Interviewer: What chemical problem does this site on a bacterial plasmid stabilization protein pose for a minibinder? Here are the two chains.

Target: MTRRIVYSPRAREQLTDLYTWIADESGFPDRAENYVTAILDYCDDLATFPFIGVARDDFRPGLRTLGFRKRVVIAFAVTAETVDVLGIYYGGRDYESLIMGEAE

Starting binder, 90 residues: DDEEAERLLNDAEALYRFAIRTNEEVLREYADVLTPEQKAFLKFNIRFLRIAIRLNIGPTDEKSMREFLRNHREVLDYLEREAERRRRAQ

Folding the sequences together gives this model.
């Protein structure tokens, strides 16, 4: 009954870049790990509640987004067996332009 | 140990947890002689590897696993030699 969470190569890169950025900016790898882990834990909830957040079929068929704290947007899609985390966008960046700039 | 080495070459998570443990051991054993930069490097690696495990990031074949283990050992051997050199100079 519970779907499996799968991270795309882009999402993996974004999360490791976020880890690195926070560790460098704060000087505390512990803080970086805690923040990224909180995002991962929040994504784990999608396995149980995959249809929370906002449907964004207007940008891409099947796309959904979910906010995490004020500064993070999680882009994902739901299949019968998985929740595919497609991207993690931090800092209030224009994620809509970034998503539209991906290969179509 | 041949048995442990074989297990590590077939299990990327186990390999990464081994790397975490050995980084932690160096950080603990040489705390008094590691530079702040070397401590930061070890702490960064430990935390990064935990994230990598969660993301299922890691080598997917034996060749890549051997390369990771070799590079890991080379870096820790360097840090241990530098730490021992400093300890003797004190």
């Amino acid at each position: 009954m519970t779907r499996r969470i799968v991270y795309s190569p882009r999402a993996r890169e974004q999360l490791t870049d976020l880890y690195t950025w926070i560790a460098d900016e704060s000087g505390f790898p512990d803080r970086a790990e805690n923040y990224v882990t909180a995002i991962l834990d929040y994504c784990d909830d999608l396995a149980t509640f995959p249809f929370i957040g906002v449907a964004r079929d207007d940008f891409r068929p099947g796309l959904r987004t979910l906010g995490f704290r004020k500064r993070v947007v999680i882009a994902f899609a739901v299949t019968a067996e998985t929740v595919d985390v497609l991207g993690i966008y931090y800092g209030g960046r224009d994620y809509e332009s970034l998503i539209m700039g991906e290969a179509e | 140990d041949d048995e442990e080495a074989e297990r590590l070459l077939n299990d990327a998570e186990a390999l990464y947890r081994f790397a975490i443990r050995t980084n932690e051991e160096v950080l603990r054993e040489y705390a008094d002689v590691l530079t702040p930069e070397q401590k930061a490097f070890l702490k960064f690696n430990i935390r990064f590897l935990r994230i990598a495990i969660r993301l299922n990031i890691g080598p997917t074949d034996e060749k890549s696993m051997r390369e990771f283990l070799r590079n890991h050992r080379e870096v820790l051997d360097y840090l241990e030699r530098e730490a021992e050199r400093r300890r003797r100079a004190q």

Designer: The site is mostly helical, and it mixes nonpolar side chains with charged ones, many of them acidic. A binder has to cover the greasy patches without stripping water from charges that then have no partner. Every structure and binding effect we discuss is computed, and none is measured in a laboratory.

Interviewer: The starting binder is our baseline, and it faces the target with its third helix. What does Arg54→Asn in that helix do?

Designer: It scores far below the baseline. Arg54 lies against target Leu40 and forms salt bridges with target Asp41 and Asp44. With asparagine, the binder has no reliable predicted placement. A short, neutral side chain probably lacks both the reach and the charge for those acids.

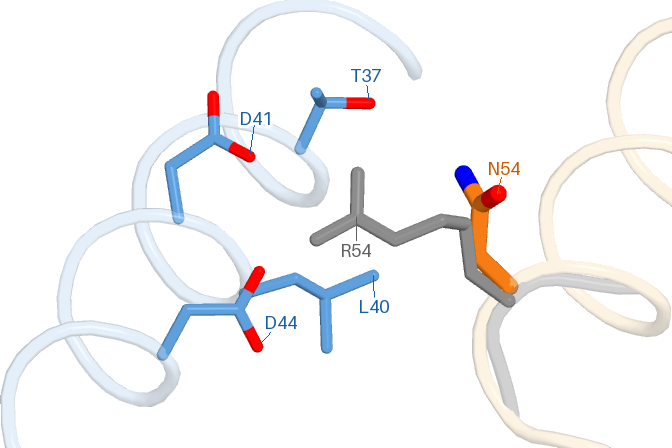
Arg54→Asn is overlaid on the baseline pose, with the old side chain gray, the new one orange, and target Thr37, Leu40, Asp41 and Asp44 blue. Only one of the repeated predictions is pictured each time, with dashes for its possible hydrogen bonds; the text follows the consensus of the predictions, so the two can differ.

Interviewer: And Arg50→His, one turn earlier?

Designer: That design is predicted to bind far worse. Arg50 makes a salt bridge with target Glu33, whereas the histidine version gives no dependable complex. Histidine is shorter and mostly uncharged at neutral pH, so it is likely a poor partner for glutamate.

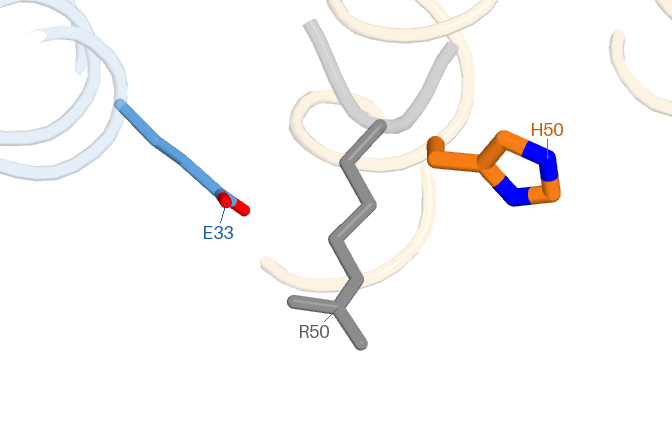
Arg50→His is shown beside target Glu33.

Interviewer: What about its neighbour, with Ile51→Asn?

Designer: It scores far lower. Ile51 rests against target Glu33 and Val36, and after the swap the binder's position is uncertain. Asparagine is not much smaller, but its amide needs hydrogen bonds that a valine side chain cannot supply, which may explain the loss.

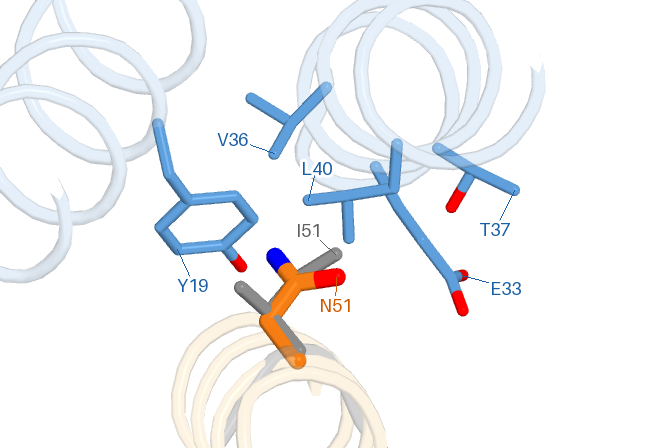
Ile51→Asn is overlaid on the baseline pose near target Tyr19, Glu33 and Val36.

Interviewer: How does Phe44→Arg fare, earlier in the same helix?

Designer: Predicted binding is far worse. The binder's Phe44 covers target Tyr19, Thr20 and Ala23, and its backbone hydrogen-bonds to Tyr19. No trustworthy arrangement emerges with arginine. This patch seems better suited to a flat, nonpolar ring than to a flexible, charged chain.

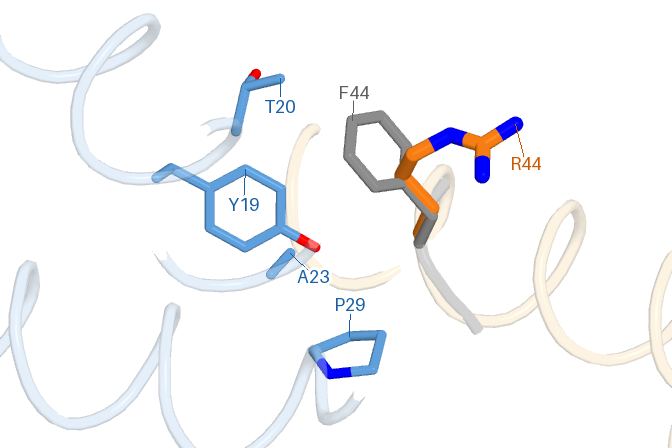
Phe44→Arg is placed on the baseline pose beside target Tyr19, Thr20, Ala23 and Pro29.

Interviewer: Another turn back, what happens with Ala40→Arg?

Designer: It scores far above the baseline. The binder's Ala40 has no consistent contact with the target, but arginine reaches target Pro29 and hydrogen-bonds to the backbone of Gly27, in a target loop. The longer side chain plausibly extends the interface at its edge. This design becomes the baseline.

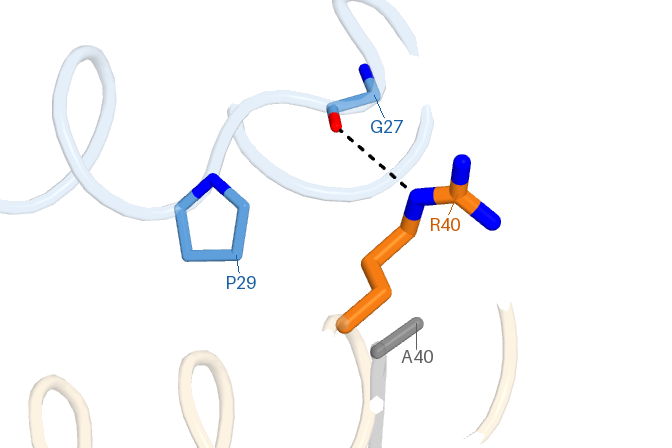
Ala40→Arg is shown with target Gly27 and Pro29.

Interviewer: With Arg40 carried forward, what does Ile51→Leu do?

Designer: The design is predicted to bind far worse. Isoleucine's contacts with target Glu33 and Val36 give way to an unresolved binding mode. Leucine has the same atoms and is similarly greasy, but it branches one carbon farther from the backbone. That suggests shape matters here as well as hydrophobicity.

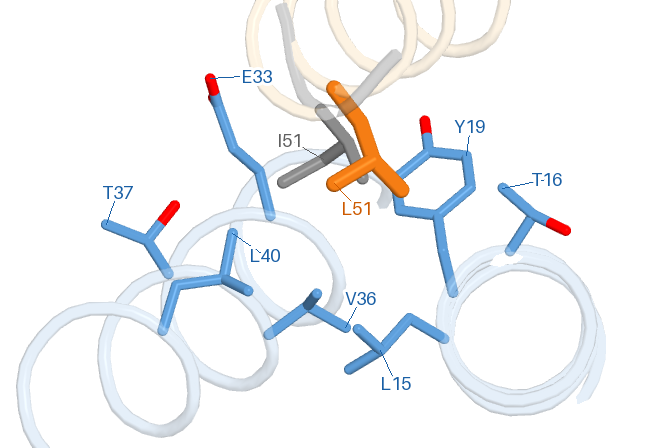
Ile51→Leu appears among target residues including Tyr19, Glu33, Val36 and Leu40.

Interviewer: And Leu55→Lys, toward the end of the helix?

Designer: It falls far below the baseline. Leu55 nestles against target Tyr7, Arg12 and Leu15, with a backbone hydrogen bond to Arg12. The lysine design cannot be placed with confidence. A likely reason is that it brings a positive charge into a partly nonpolar patch beside the target's own positive Arg12.

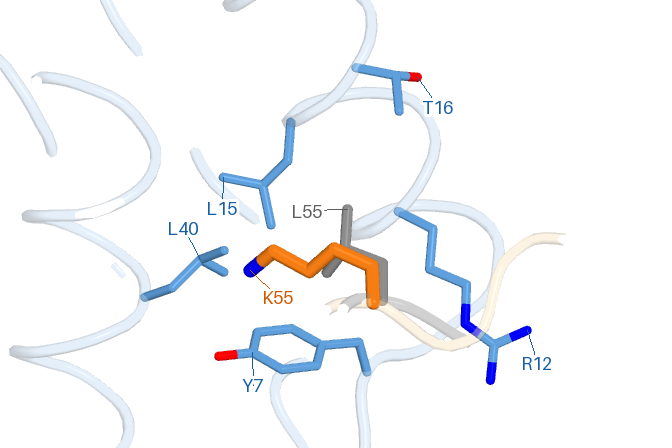
Leu55→Lys is overlaid on the baseline pose near target Tyr7, Arg12 and Leu15.

Interviewer: What comes of Ile51→Arg?

Designer: It scores far lower. Where isoleucine fits against target Glu33 and Val36, arginine yields no convincing complex. A nearby glutamate does not guarantee a salt bridge, and fitting a long, charged group into this space may cost more than any pairing returns.

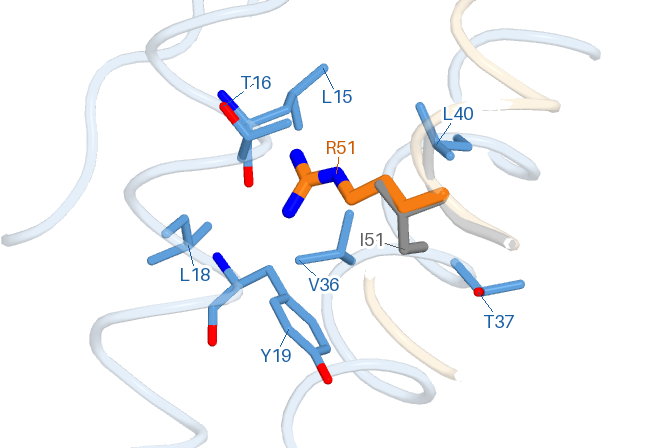
Ile51→Arg is placed on the baseline pose near target Leu15, Tyr19, Val36 and Leu40.

Interviewer: How about Arg47→Leu, in the middle of the helix?

Designer: That is predicted to bind far worse. Arg47 lies across target Tyr19, Pro29, Asp30 and Glu33, pairing with the acids. With leucine, the docking is uncertain. The cause could be the lost charge or an awkward fit for the branched side chain, and this swap cannot separate them.

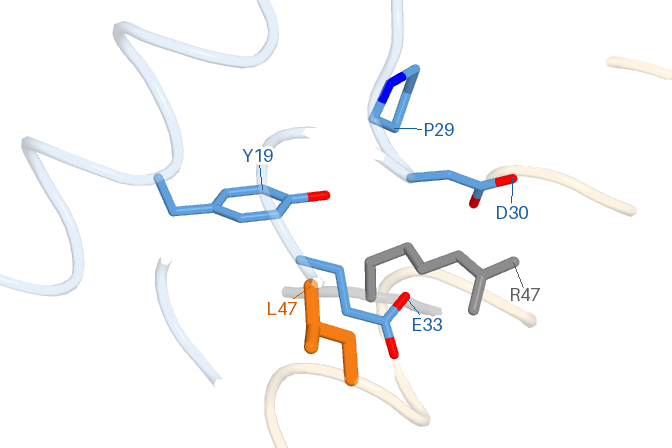
Arg47→Leu is shown with target Tyr19, Pro29, Asp30 and Glu33.

Interviewer: What does Arg50→Tyr give?

Designer: A design that scores far below the baseline. The salt bridge to target Glu33 disappears, and tyrosine only grazes that residue. Its hydroxyl can donate a hydrogen bond in principle, but here that appears to be no substitute for a positive charge.

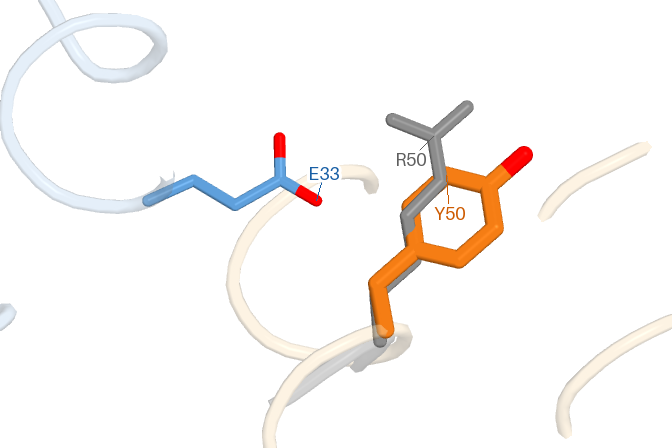
Arg50→Tyr is drawn next to target Glu33.

Interviewer: How does Phe44→Arg fare now that the binder carries Arg40?

Designer: Again it is predicted to bind far worse. Phenylalanine still covers target Tyr19, Thr20 and Ala23 in the baseline, and the arginine version has no settled position. The added contact at the target loop apparently cannot make up for replacing the ring.

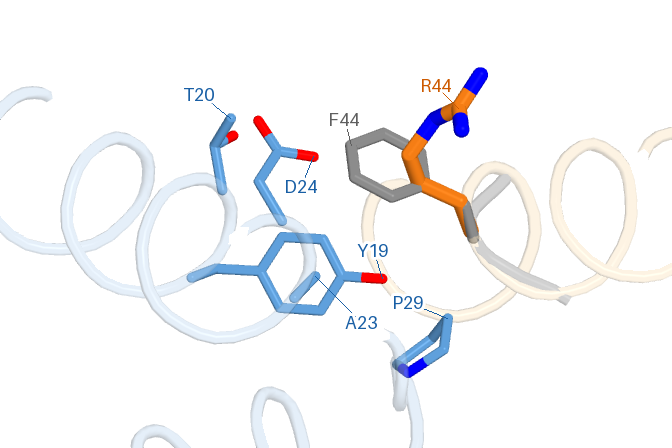
Phe44→Arg is overlaid on the baseline pose beside target Tyr19, Thr20, Ala23 and Asp24.

Interviewer: And Ile51→Tyr?

Designer: It scores far lower. Isoleucine's fit against target Glu33 and Val36 is replaced by a pose too uncertain to interpret. A large, rigid ring may be hard to accommodate where a compact side chain sits, consistent with the shape sensitivity that leucine suggests.

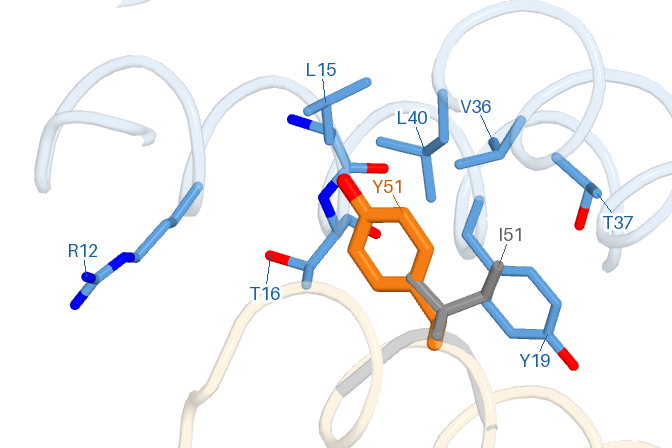
Ile51→Tyr is placed on the baseline pose near target Leu15, Tyr19, Val36 and Leu40.

Interviewer: What happens with Arg50→Leu?

Designer: Predicted binding is far worse. Leucine hardly reaches target Glu33 and cannot form arginine's salt bridge. Elsewhere, binder Arg47 stops packing against target Asp30, and binder Leu55 loses its backbone hydrogen bond to target Arg12. The charge pair may therefore help seat the whole helix.

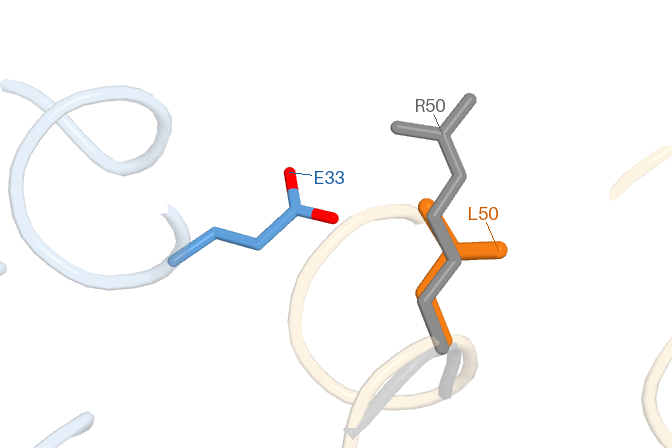
Arg50→Leu is shown beside target Glu33.

Interviewer: Back at binder position 40, what does Arg40→His do?

Designer: It scores above the baseline. Histidine keeps the contact with target Pro29 and rests against Gly27, in place of arginine's hydrogen bond to that backbone. Binder Arg50 also gains packing against target Glu33. A compact ring may suit this edge better than a long, mobile chain. His40 goes into the new baseline.

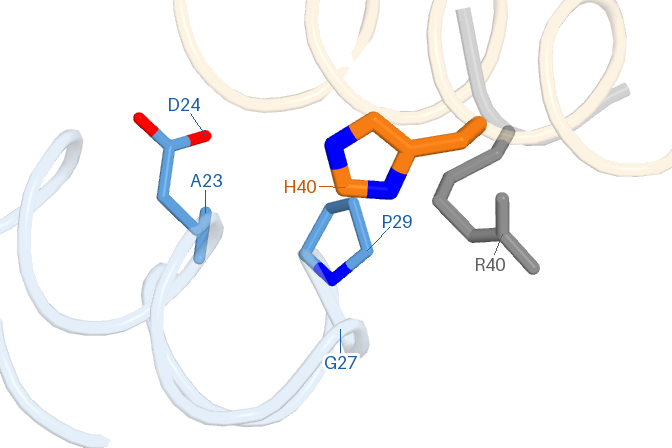
Arg40→His appears with target Ala23, Asp24, Gly27 and Pro29.

Interviewer: With His40 in place, how does Ile51→Arg do?

Designer: It is predicted to bind far worse here too. Isoleucine still meets target Glu33 and Val36, while arginine leaves the complex poorly defined. Changing the edge of the interface seems to do nothing to relax the demands at its centre.

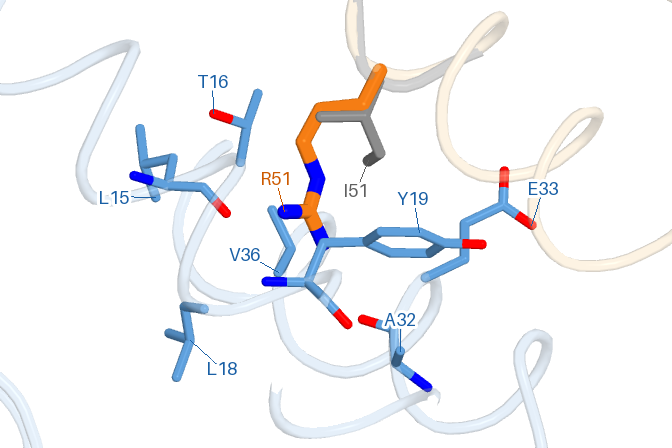
Ile51→Arg is overlaid on the baseline pose near target Tyr19, Ala32, Glu33 and Val36.

Interviewer: What about Phe48→Met, also mid-helix?

Designer: That scores far below the baseline. Phe48 presses against target Thr16 and Tyr19, with a backbone hydrogen bond to Tyr19. Methionine gives no reliable placement. It is nonpolar too, so the ring's breadth and rigidity are probably what this patch favors.

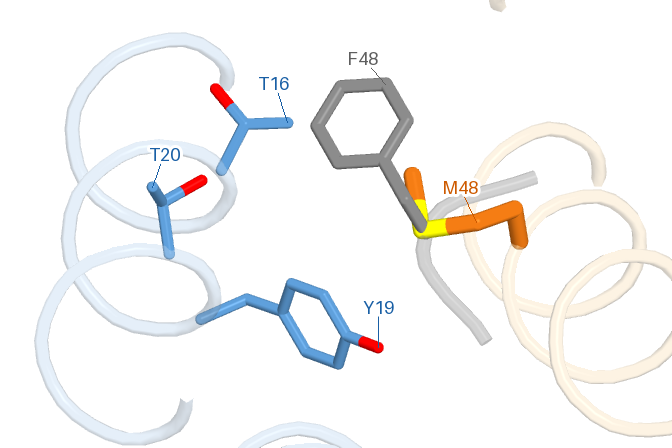
Phe48→Met is shown with target Thr16, Tyr19 and Thr20.

Interviewer: And Arg47→Gly?

Designer: It is predicted to bind better, and it becomes the baseline. Before the swap, Arg47 touches target Tyr19, Pro29 and Glu33, with a salt bridge to Glu33. Glycine only brushes Tyr19 and Glu33, and binder Ile51 loses its Glu33 contact as well.

These contacts do not explain the gain, especially as glycine usually destabilizes helices. Removing bulk might let the helix settle in a way that leucine does not allow, but the leucine design has a different baseline, so the comparison is loose.

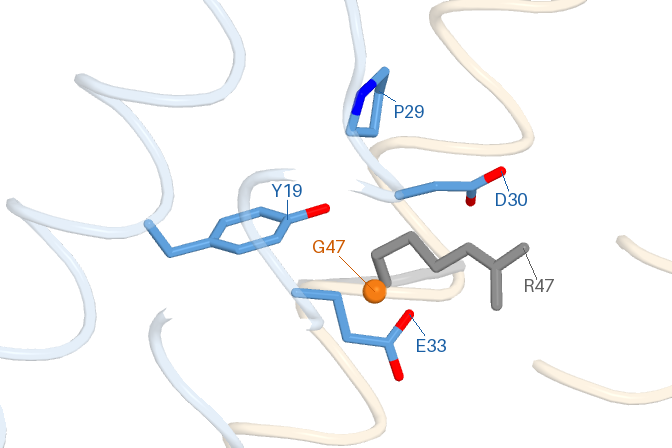
Arg47→Gly is drawn with target Tyr19, Pro29, Asp30 and Glu33.

Interviewer: With His40 and Gly47 carried forward, what does Arg54→Tyr do?

Designer: It scores far lower. Tyrosine keeps the contact with target Leu40 and hydrogen-bonds to target Asp44, but the salt bridges to Asp41 and Asp44 are gone. Together with the asparagine result, this points to positive charge as what the acidic patch favors.

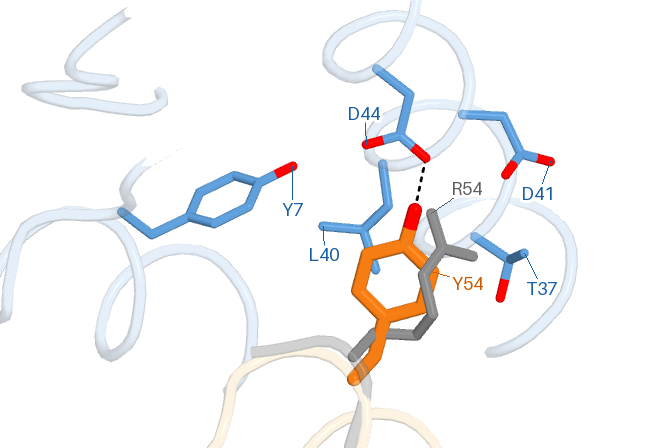
Arg54→Tyr is shown with target Tyr7, Thr37, Leu40, Asp41 and Asp44.

Interviewer: Which design comes out best overall?

Designer: The one that differs from the start by Ala40→His and Arg47→Gly. It scores far above the starting binder, and its interface is predicted with confidence.

Its sequence is: DDEEAERLLNDAEALYRFAIRTNEEVLREYADVLTPEQKHFLKFNIGFLRIAIRLNIGPTDEKSMREFLRNHREVLDYLEREAERRRRAQ

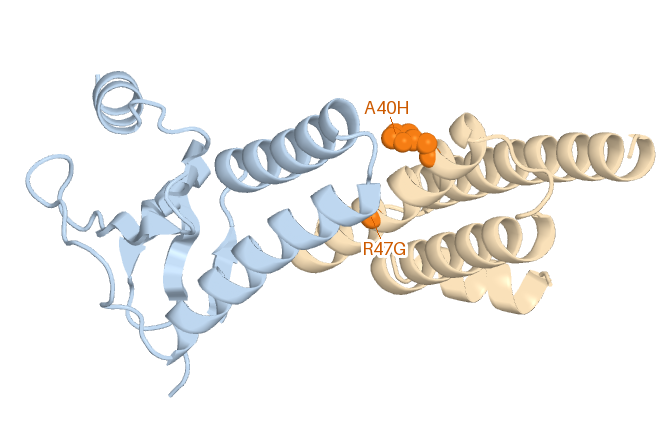
The whole final complex has the target in pale blue and the binder in pale orange, with orange spheres marking the changes Ala40→His and Arg47→Gly.

Interviewer: So what does this target want from a binder?

Designer: The predictions favor a helix with a closely fitted nonpolar face. Aromatic rings at binder positions 44 and 48 meet target Tyr19, isoleucine at 51 meets target Val36, and leucine at 55 covers target Tyr7, Arg12 and Leu15. Alongside that face, they favor arginine at binder position 50 for target Glu33, and at 54 for target Asp41 and Asp44.

At the edge, they favor histidine at binder position 40, which in the final model touches target Gly27 and Pro29 and hydrogen-bonds to the Gly27 backbone. Glycine is favored at binder position 47, for unclear reasons. Binder Lys43 and Ile57 touch target Pro29 and Arg12 respectively, though no swap tests them.

The predictions argue against putting charge into the nonpolar face, replacing Arg50 or Arg54 with neutral residues, or placing leucine at 47. They also caution against assuming that greasy side chains are interchangeable, since even Ile51→Leu and Phe48→Met are predicted to bind far worse.